Designing a minibinder against the ARID domain of ARID1B

The target is the ARID domain of human AT-rich interactive domain-containing protein 1B.

Target sequence: EPERKLWVDRYLTFMEERGSPVSSLPAVGKKPLDLFRLYVCVKEIGGLAQVNKNKKWRELATNLNVGTSSSAASSLKKQYIQYLFAFECKIE

Starting binder: SRLEKVEDKIEATRELIREFRAELAEAEREEEAAGEEGSEAARLRRLIAINREVLRELLARKAALQN

This is the structural model for those sequences.
């Protein structure tokens, strides 16, 4: 888990520096959302723009165990934009 | 190319800001009609502010790549 631990430390530091500390656990509905896994999956596809272009949000929601519906996919996209897109732009 | 990647992110960021502004207008109408305080509008305003900062940083990066 060293890769996850390093990533989480870097990510939380980034969010604090931007004045947006993470104060609650992210979720889709009642299902917890693994931000590290979400970030890695989106990065493997090529970032937010490529996930949108290839319409992969529903597949990601299923793979991340947060739901199989279009509603879950839309919620997952919103969570990525809220928590991770600025980090994507800074790092990549 | 590095420039193309930055330009893709700029376009995506501008699209997000447009979408958040539309959602903000809808949230403000709904919250005014319901007489509730605007927690959704406040969330959207923060998202717009964050992405405007992201956009400024990306535009600066693009300018640096063109020198």

All the structures and binding effects that follow are computed predictions, not measurements.

What would you expect from Phe20Tyr/Ala63Arg, one mutation in each of the binder's helices? The starting design cannot be placed reliably on the target, so neither old residue has known contacts. Expect roughly unchanged binding. The variant's placement is also uncertain, and the starting design remains our template, the best design so far.

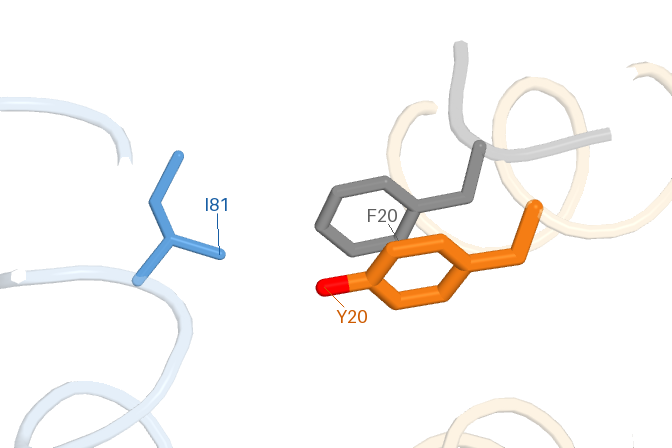
Phe20Tyr near target Ile81, with the old side chain in gray, the new one in orange and the target residue in blue. Here and below, any dashes link polar atoms that lie close in one sampled model; only those that persist from model to model count as bonds in the text.

Does Glu57Gln/Leu58Phe, at two second-helix positions with no assignable contacts, compromise recognition of the target? Yes, predicted recognition suffers. The pair removes a charge and adds a ring, but without a dependable structure we cannot say why that hurts, or which mutation is responsible.

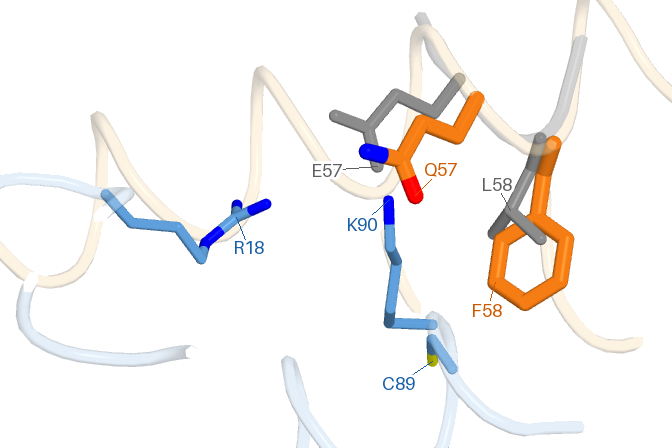
Glu57Gln/Leu58Phe with target Arg18, Cys89 and Lys90.

Does Lys9Asn/Leu16Phe, in the first helix, where contacts are equally unknown, weaken binding? No, predicted binding becomes far stronger, and this variant is the new template. The binder now has a defined seat: Phe16 lies against target Leu48, Asn52, Lys77, Ile81 and Phe85, while Asn9 grazes target Ala49, Phe85, Glu88 and Cys89. The ring plausibly anchors the helix in a partly hydrophobic patch, though this variant alone cannot divide the credit.

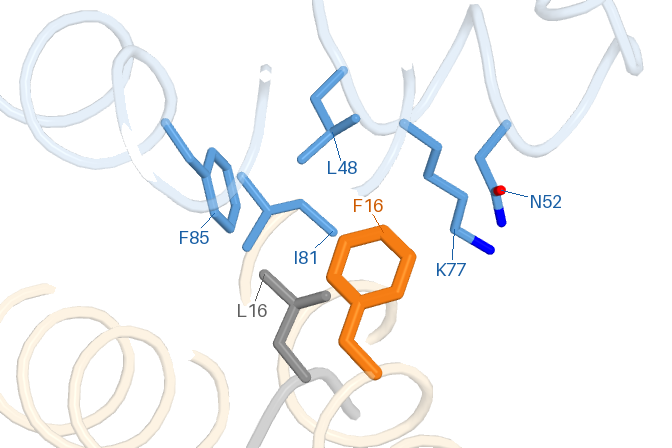
Leu16Phe among target Leu48, Asn52, Lys77, Ile81 and Phe85.

What would you expect if Asn9Tyr put a large ring in place of that lightly touching asparagine? Expect weaker binding. Tyr9 rests against target Phe85, Glu88, Cys89 and Glu92 and hydrogen-bonds to Glu88, but binder Ala12, Phe16 and Leu47 lose their respective contacts with target Ala49, Asn52 and Ile81. Making room for the ring seems to cost packing elsewhere.

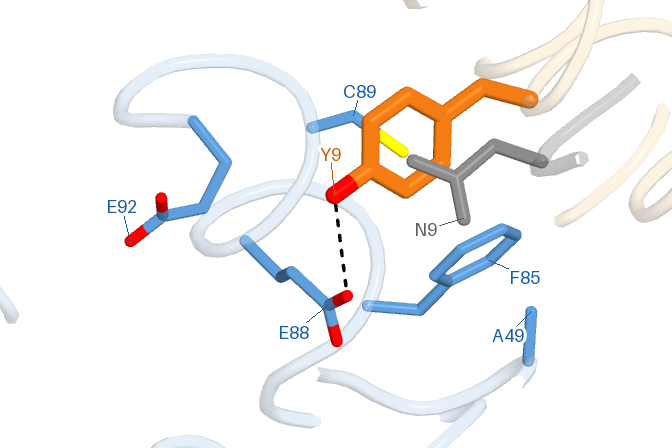
Asn9Tyr with target Ala49, Phe85, Glu88, Cys89 and Glu92.

One turn along, binder Thr13 only brushes target Phe85. Does Thr13Trp compromise recognition? Yes, and the predicted loss is large. Trp13 does settle against Phe85, but binder Phe16 loses that same partner, and binder Phe20 and Arg43 no longer pack against target Lys78. Despite new hydrogen bonds elsewhere, the bulky indole probably acts as a wedge.

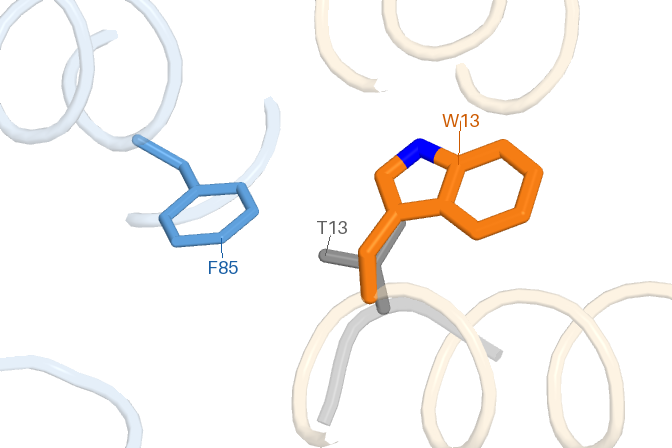
Thr13Trp beside target Phe85.

Does Asn9Lys, which restores the original residue where asparagine skims target Glu88 and its neighbors, weaken binding? Yes, it is predicted to. Lys9 forms a salt bridge with Glu88, yet binder Phe16 comes off target Phe85 and binder Val54 off target Cys89. So asparagine contributes to the template's advantage, perhaps because a short side chain lets the surrounding surfaces meet.

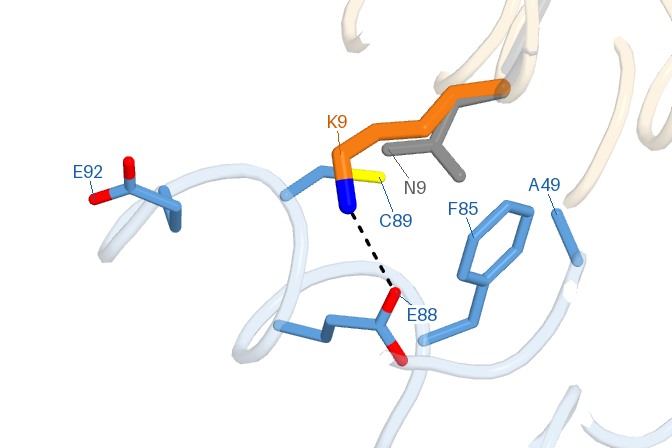
Asn9Lys with target Ala49, Phe85, Glu88, Cys89 and Glu92.

Binder Asp8, in the first helix, makes glancing contact with target Ala49 and Gln50. What would you expect from Asp8Phe? Expect about the same binding, so the template stays. Phe8 covers target Ala49, Gln50 and Lys53, while the salt bridge to target Arg18 passes from binder Glu57 to Glu53. The added packing apparently brings no net benefit.

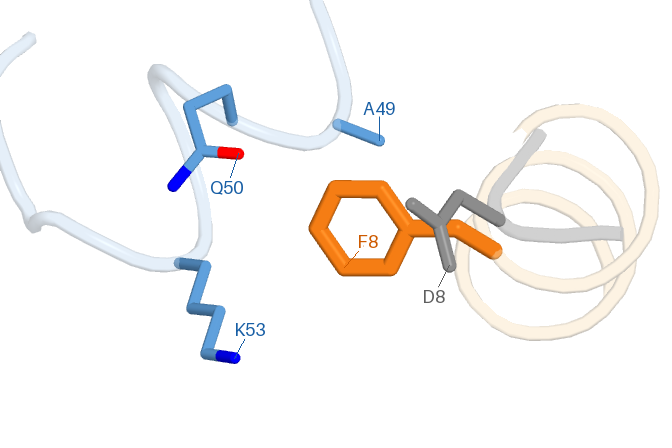
Asp8Phe with target Ala49, Gln50 and Lys53.

Does Asn9Met compromise recognition, with a flexible, uncharged chain replacing asparagine's light touch around target Phe85 and Cys89? Yes, modelled recognition declines. Met9 leans on Cys89, but binder Arg43 ends up near the like charge of target Lys78. Tyrosine, lysine and methionine differ in chemistry yet are all longer than asparagine, which suggests that size is the problem.

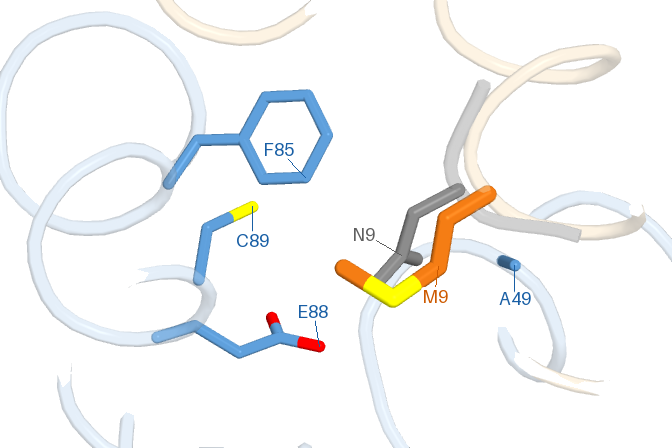
Asn9Met with target Ala49, Phe85, Glu88 and Cys89.

In the binder's second helix, Arg43 lies against target Lys78, and Arg61 hydrogen-bonds to the backbone of target Cys89 and Glu92. Does Arg43Thr/Arg61Trp weaken binding? Yes, in the prediction it does. Thr43 has no lasting contact, Trp61 trades the hydrogen bonds for packing against target Cys89 and Lys90, and binder Leu47 loses target Ile81 and Gln82. Either mutation, or both, could be to blame.

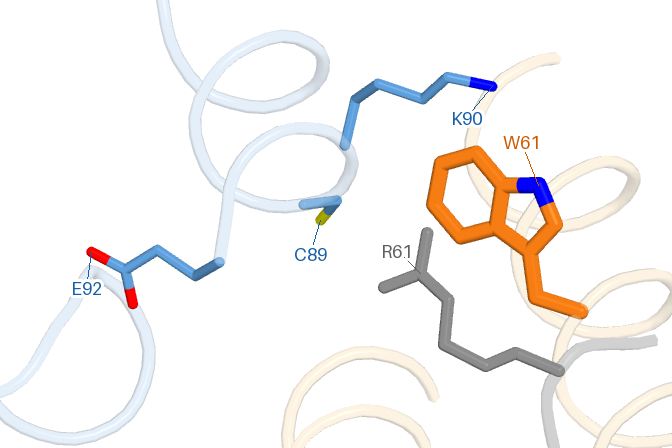
Arg61Trp with target Cys89, Lys90 and Glu92.

Return to binder Asp8, just within reach of target Ala49 and Gln50. What would you expect from Asp8Tyr? Expect far weaker binding. Tyr8 packs only against Ala49, which binder Ala12 loses, and the second helix gives up packing against target Lys78 and Ile81. Since phenylalanine is tolerated, bulk alone is an unlikely cause. The hydroxyl may be hard to accommodate, though the contacts do not show why.

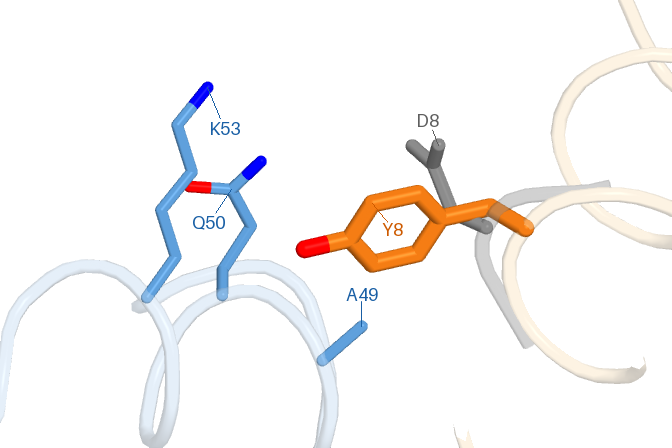
Asp8Tyr with target Ala49, Gln50 and Lys53.

Does Ala12Val, enlarging the first-helix residue that sits on target Ala49, compromise recognition? No, predicted recognition improves, and Val12 joins the template. It keeps Ala49 and also reaches target Asn52, although binder Phe16 loses target Phe85 and binder Val54 loses target Cys89. The modest extra bulk probably fills a gap that alanine leaves open.

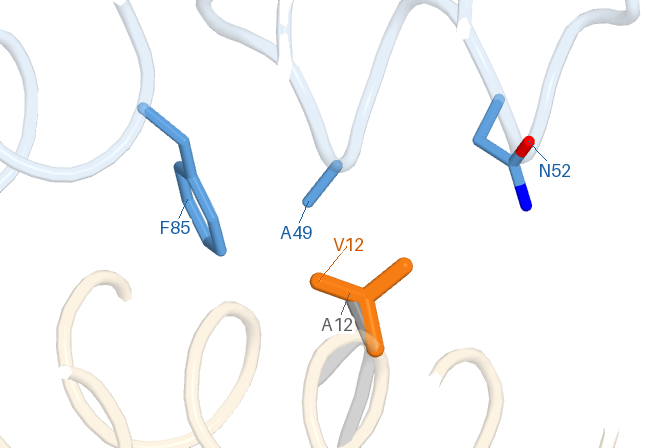
Ala12Val with target Ala49, Asn52 and Phe85.

Binder Glu40, early in the second helix, forms a salt bridge with target Lys78. Does Glu40Trp weaken binding? Yes, computed binding is weaker. Trp40 lies along the lysine, and binder Arg43 stops doing so. A neutral ring may be a poor substitute for an acid with both of those positive charges nearby.

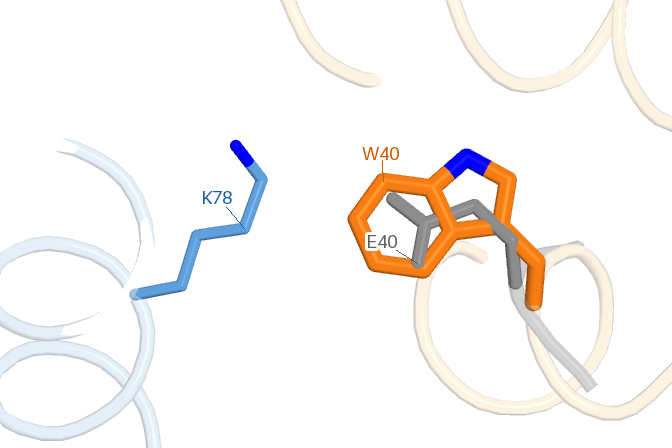
Glu40Trp beside target Lys78.

What would you expect if Phe16Leu removed the ring now nestled among target Leu48, Asn52, Lys77 and Ile81? Expect weaker binding. Leu16 contacts target Ile81 and Phe85, and the binder shifts: its Glu19 loses a salt bridge to target Lys77, and its Phe20 leaves target Lys78. This reversal isolates position 16 and supports the idea that the ring holds the helix in register.

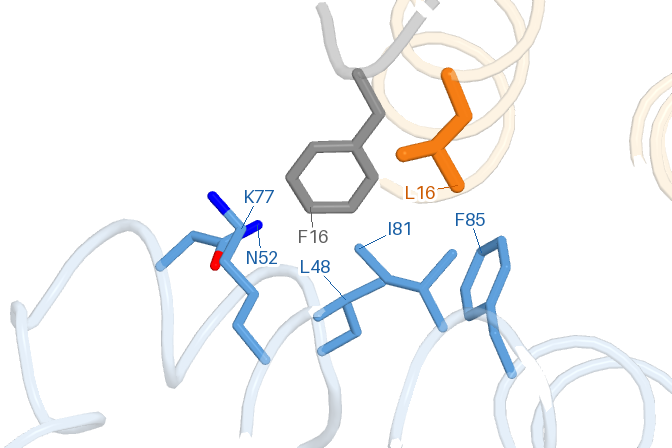
Phe16Leu among target Leu48, Asn52, Lys77, Ile81 and Phe85.

Does Arg46His, at a second-helix position that scarcely reaches target Gln82, compromise recognition? No, predicted recognition is essentially unaffected. His46 sits more fully against Gln82, but that contact seems to add little, and the template keeps arginine.

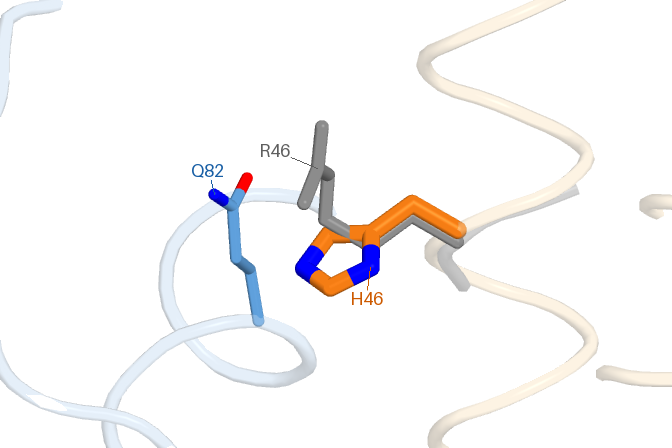
Arg46His beside target Gln82.

On the same helix, Ala41 has no persistent target contact and Glu53 only grazes target Arg18. Does Ala41Ser/Glu53Thr weaken binding? No, modelled binding looks unchanged, and neither mutation is kept. Ser41 stays clear of the target and Thr53 still grazes Arg18, so both positions appear peripheral.

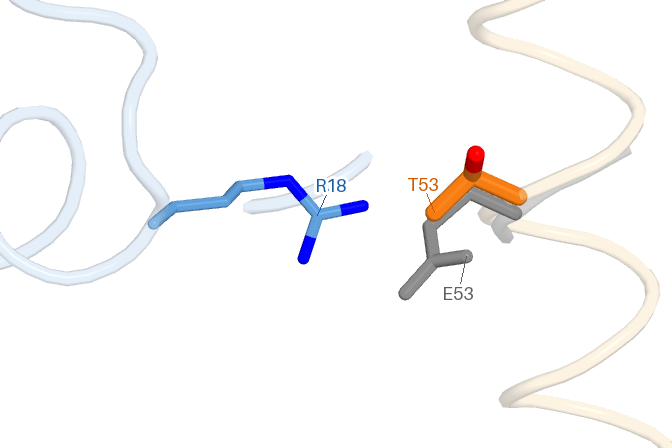
Glu53Thr near target Arg18.

Binder Ile50, midway along the second helix, presses against target Gln82. What would you expect from Ile50Thr? Expect weaker binding. Thr50 gives up that packing for a faint contact with target Arg18, and binder Glu40, Arg43 and Leu47 lose their hold on target Lys78. The smaller, more polar side chain probably leaves this stretch of helix poorly supported.

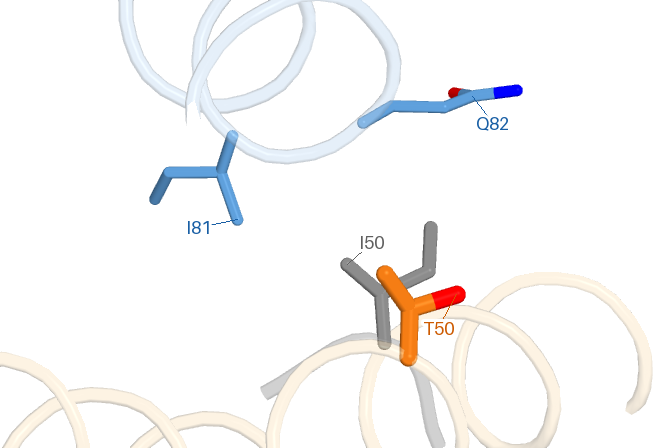
Ile50Thr with target Ile81 and Gln82.

A turn further on, binder Val54 rests on target Phe85 and Ala86. Does Val54Met compromise recognition? No, recognition is predicted to improve, and the variant becomes the template. Met54 retains both partners and adds target Cys89, while binder Leu58 lets go of Cys89 and binder Leu47 of target Gln82. A longer, flexible side chain likely follows this hydrophobic surface better.

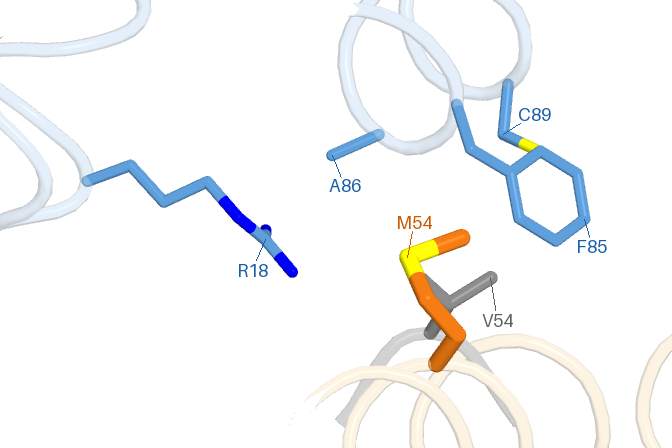
Val54Met with target Arg18, Phe85, Ala86 and Cys89.

Does Arg43Gln, replacing the binder arginine that lies against target Lys78, weaken binding? No, it slightly strengthens predicted binding, and the mutation is kept. Gln43 only just touches Lys78, and binder Glu40 loses its salt bridge to that lysine. Relief of repulsion between positive charges may narrowly outweigh those losses. Threonine also removes the charge, but its pairing with Arg61Trp hides its own effect.

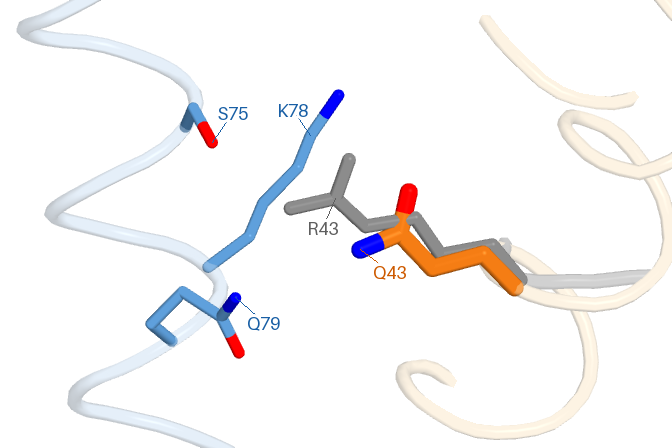
Arg43Gln with target Ser75, Lys78 and Gln79.

The best design overall therefore carries Lys9Asn/Ala12Val/Leu16Phe/Arg43Gln/Val54Met. It is predicted to bind far better than the starting design, with a confidently modelled interface.

Final binder: SRLEKVEDNIEVTREFIREFRAELAEAEREEEAAGEEGSEAAQLRRLIAINREMLRELLARKAALQN

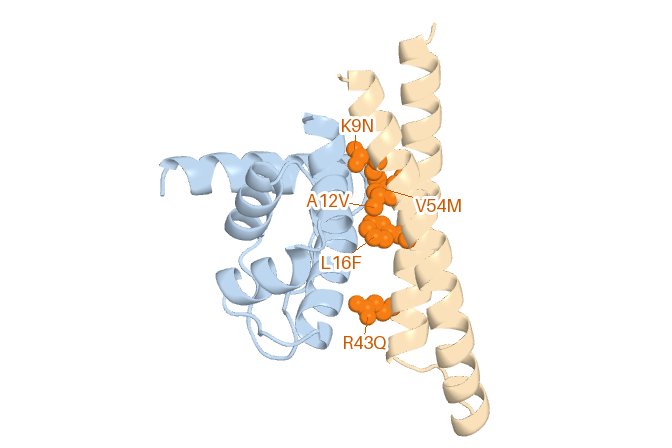
The final complex, with the target in pale blue, the binder in pale orange and the side chains that differ from the start as orange spheres.

So what does this target want from a binder? On the first helix, the predictions favor an aromatic Phe16 among target Leu48, Asn52, Lys77 and Ile81, a compact hydrophobic Val12 against target Ala49 and Asn52, and a short Asn9 beside target Phe85. On the second, they favor hydrophobic side chains with enough reach: Ile50 on target Gln82, and Met54 across target Phe85, Ala86 and Cys89. Neutral glutamine is mildly preferred to arginine at binder position 43.

In the final model, binder Phe20 and Leu47 complete the packing over target Lys78 and Ile81. Around them, binder Lys5, Glu19, Glu23 and Glu57 form salt bridges with target Glu92, Lys77, Lys78 and Arg18, respectively, and binder Arg61 hydrogen-bonds to the backbone of target Cys89, although no variant tests any of these positions alone.

The predictions argue against long side chains at binder position 9, leucine at 16, tryptophan at 40, threonine at 50 and, most strongly, tyrosine at 8 or tryptophan at 13. They favor judging a mutation by the whole interface, since a side chain can gain contacts of its own while its neighbors lose theirs.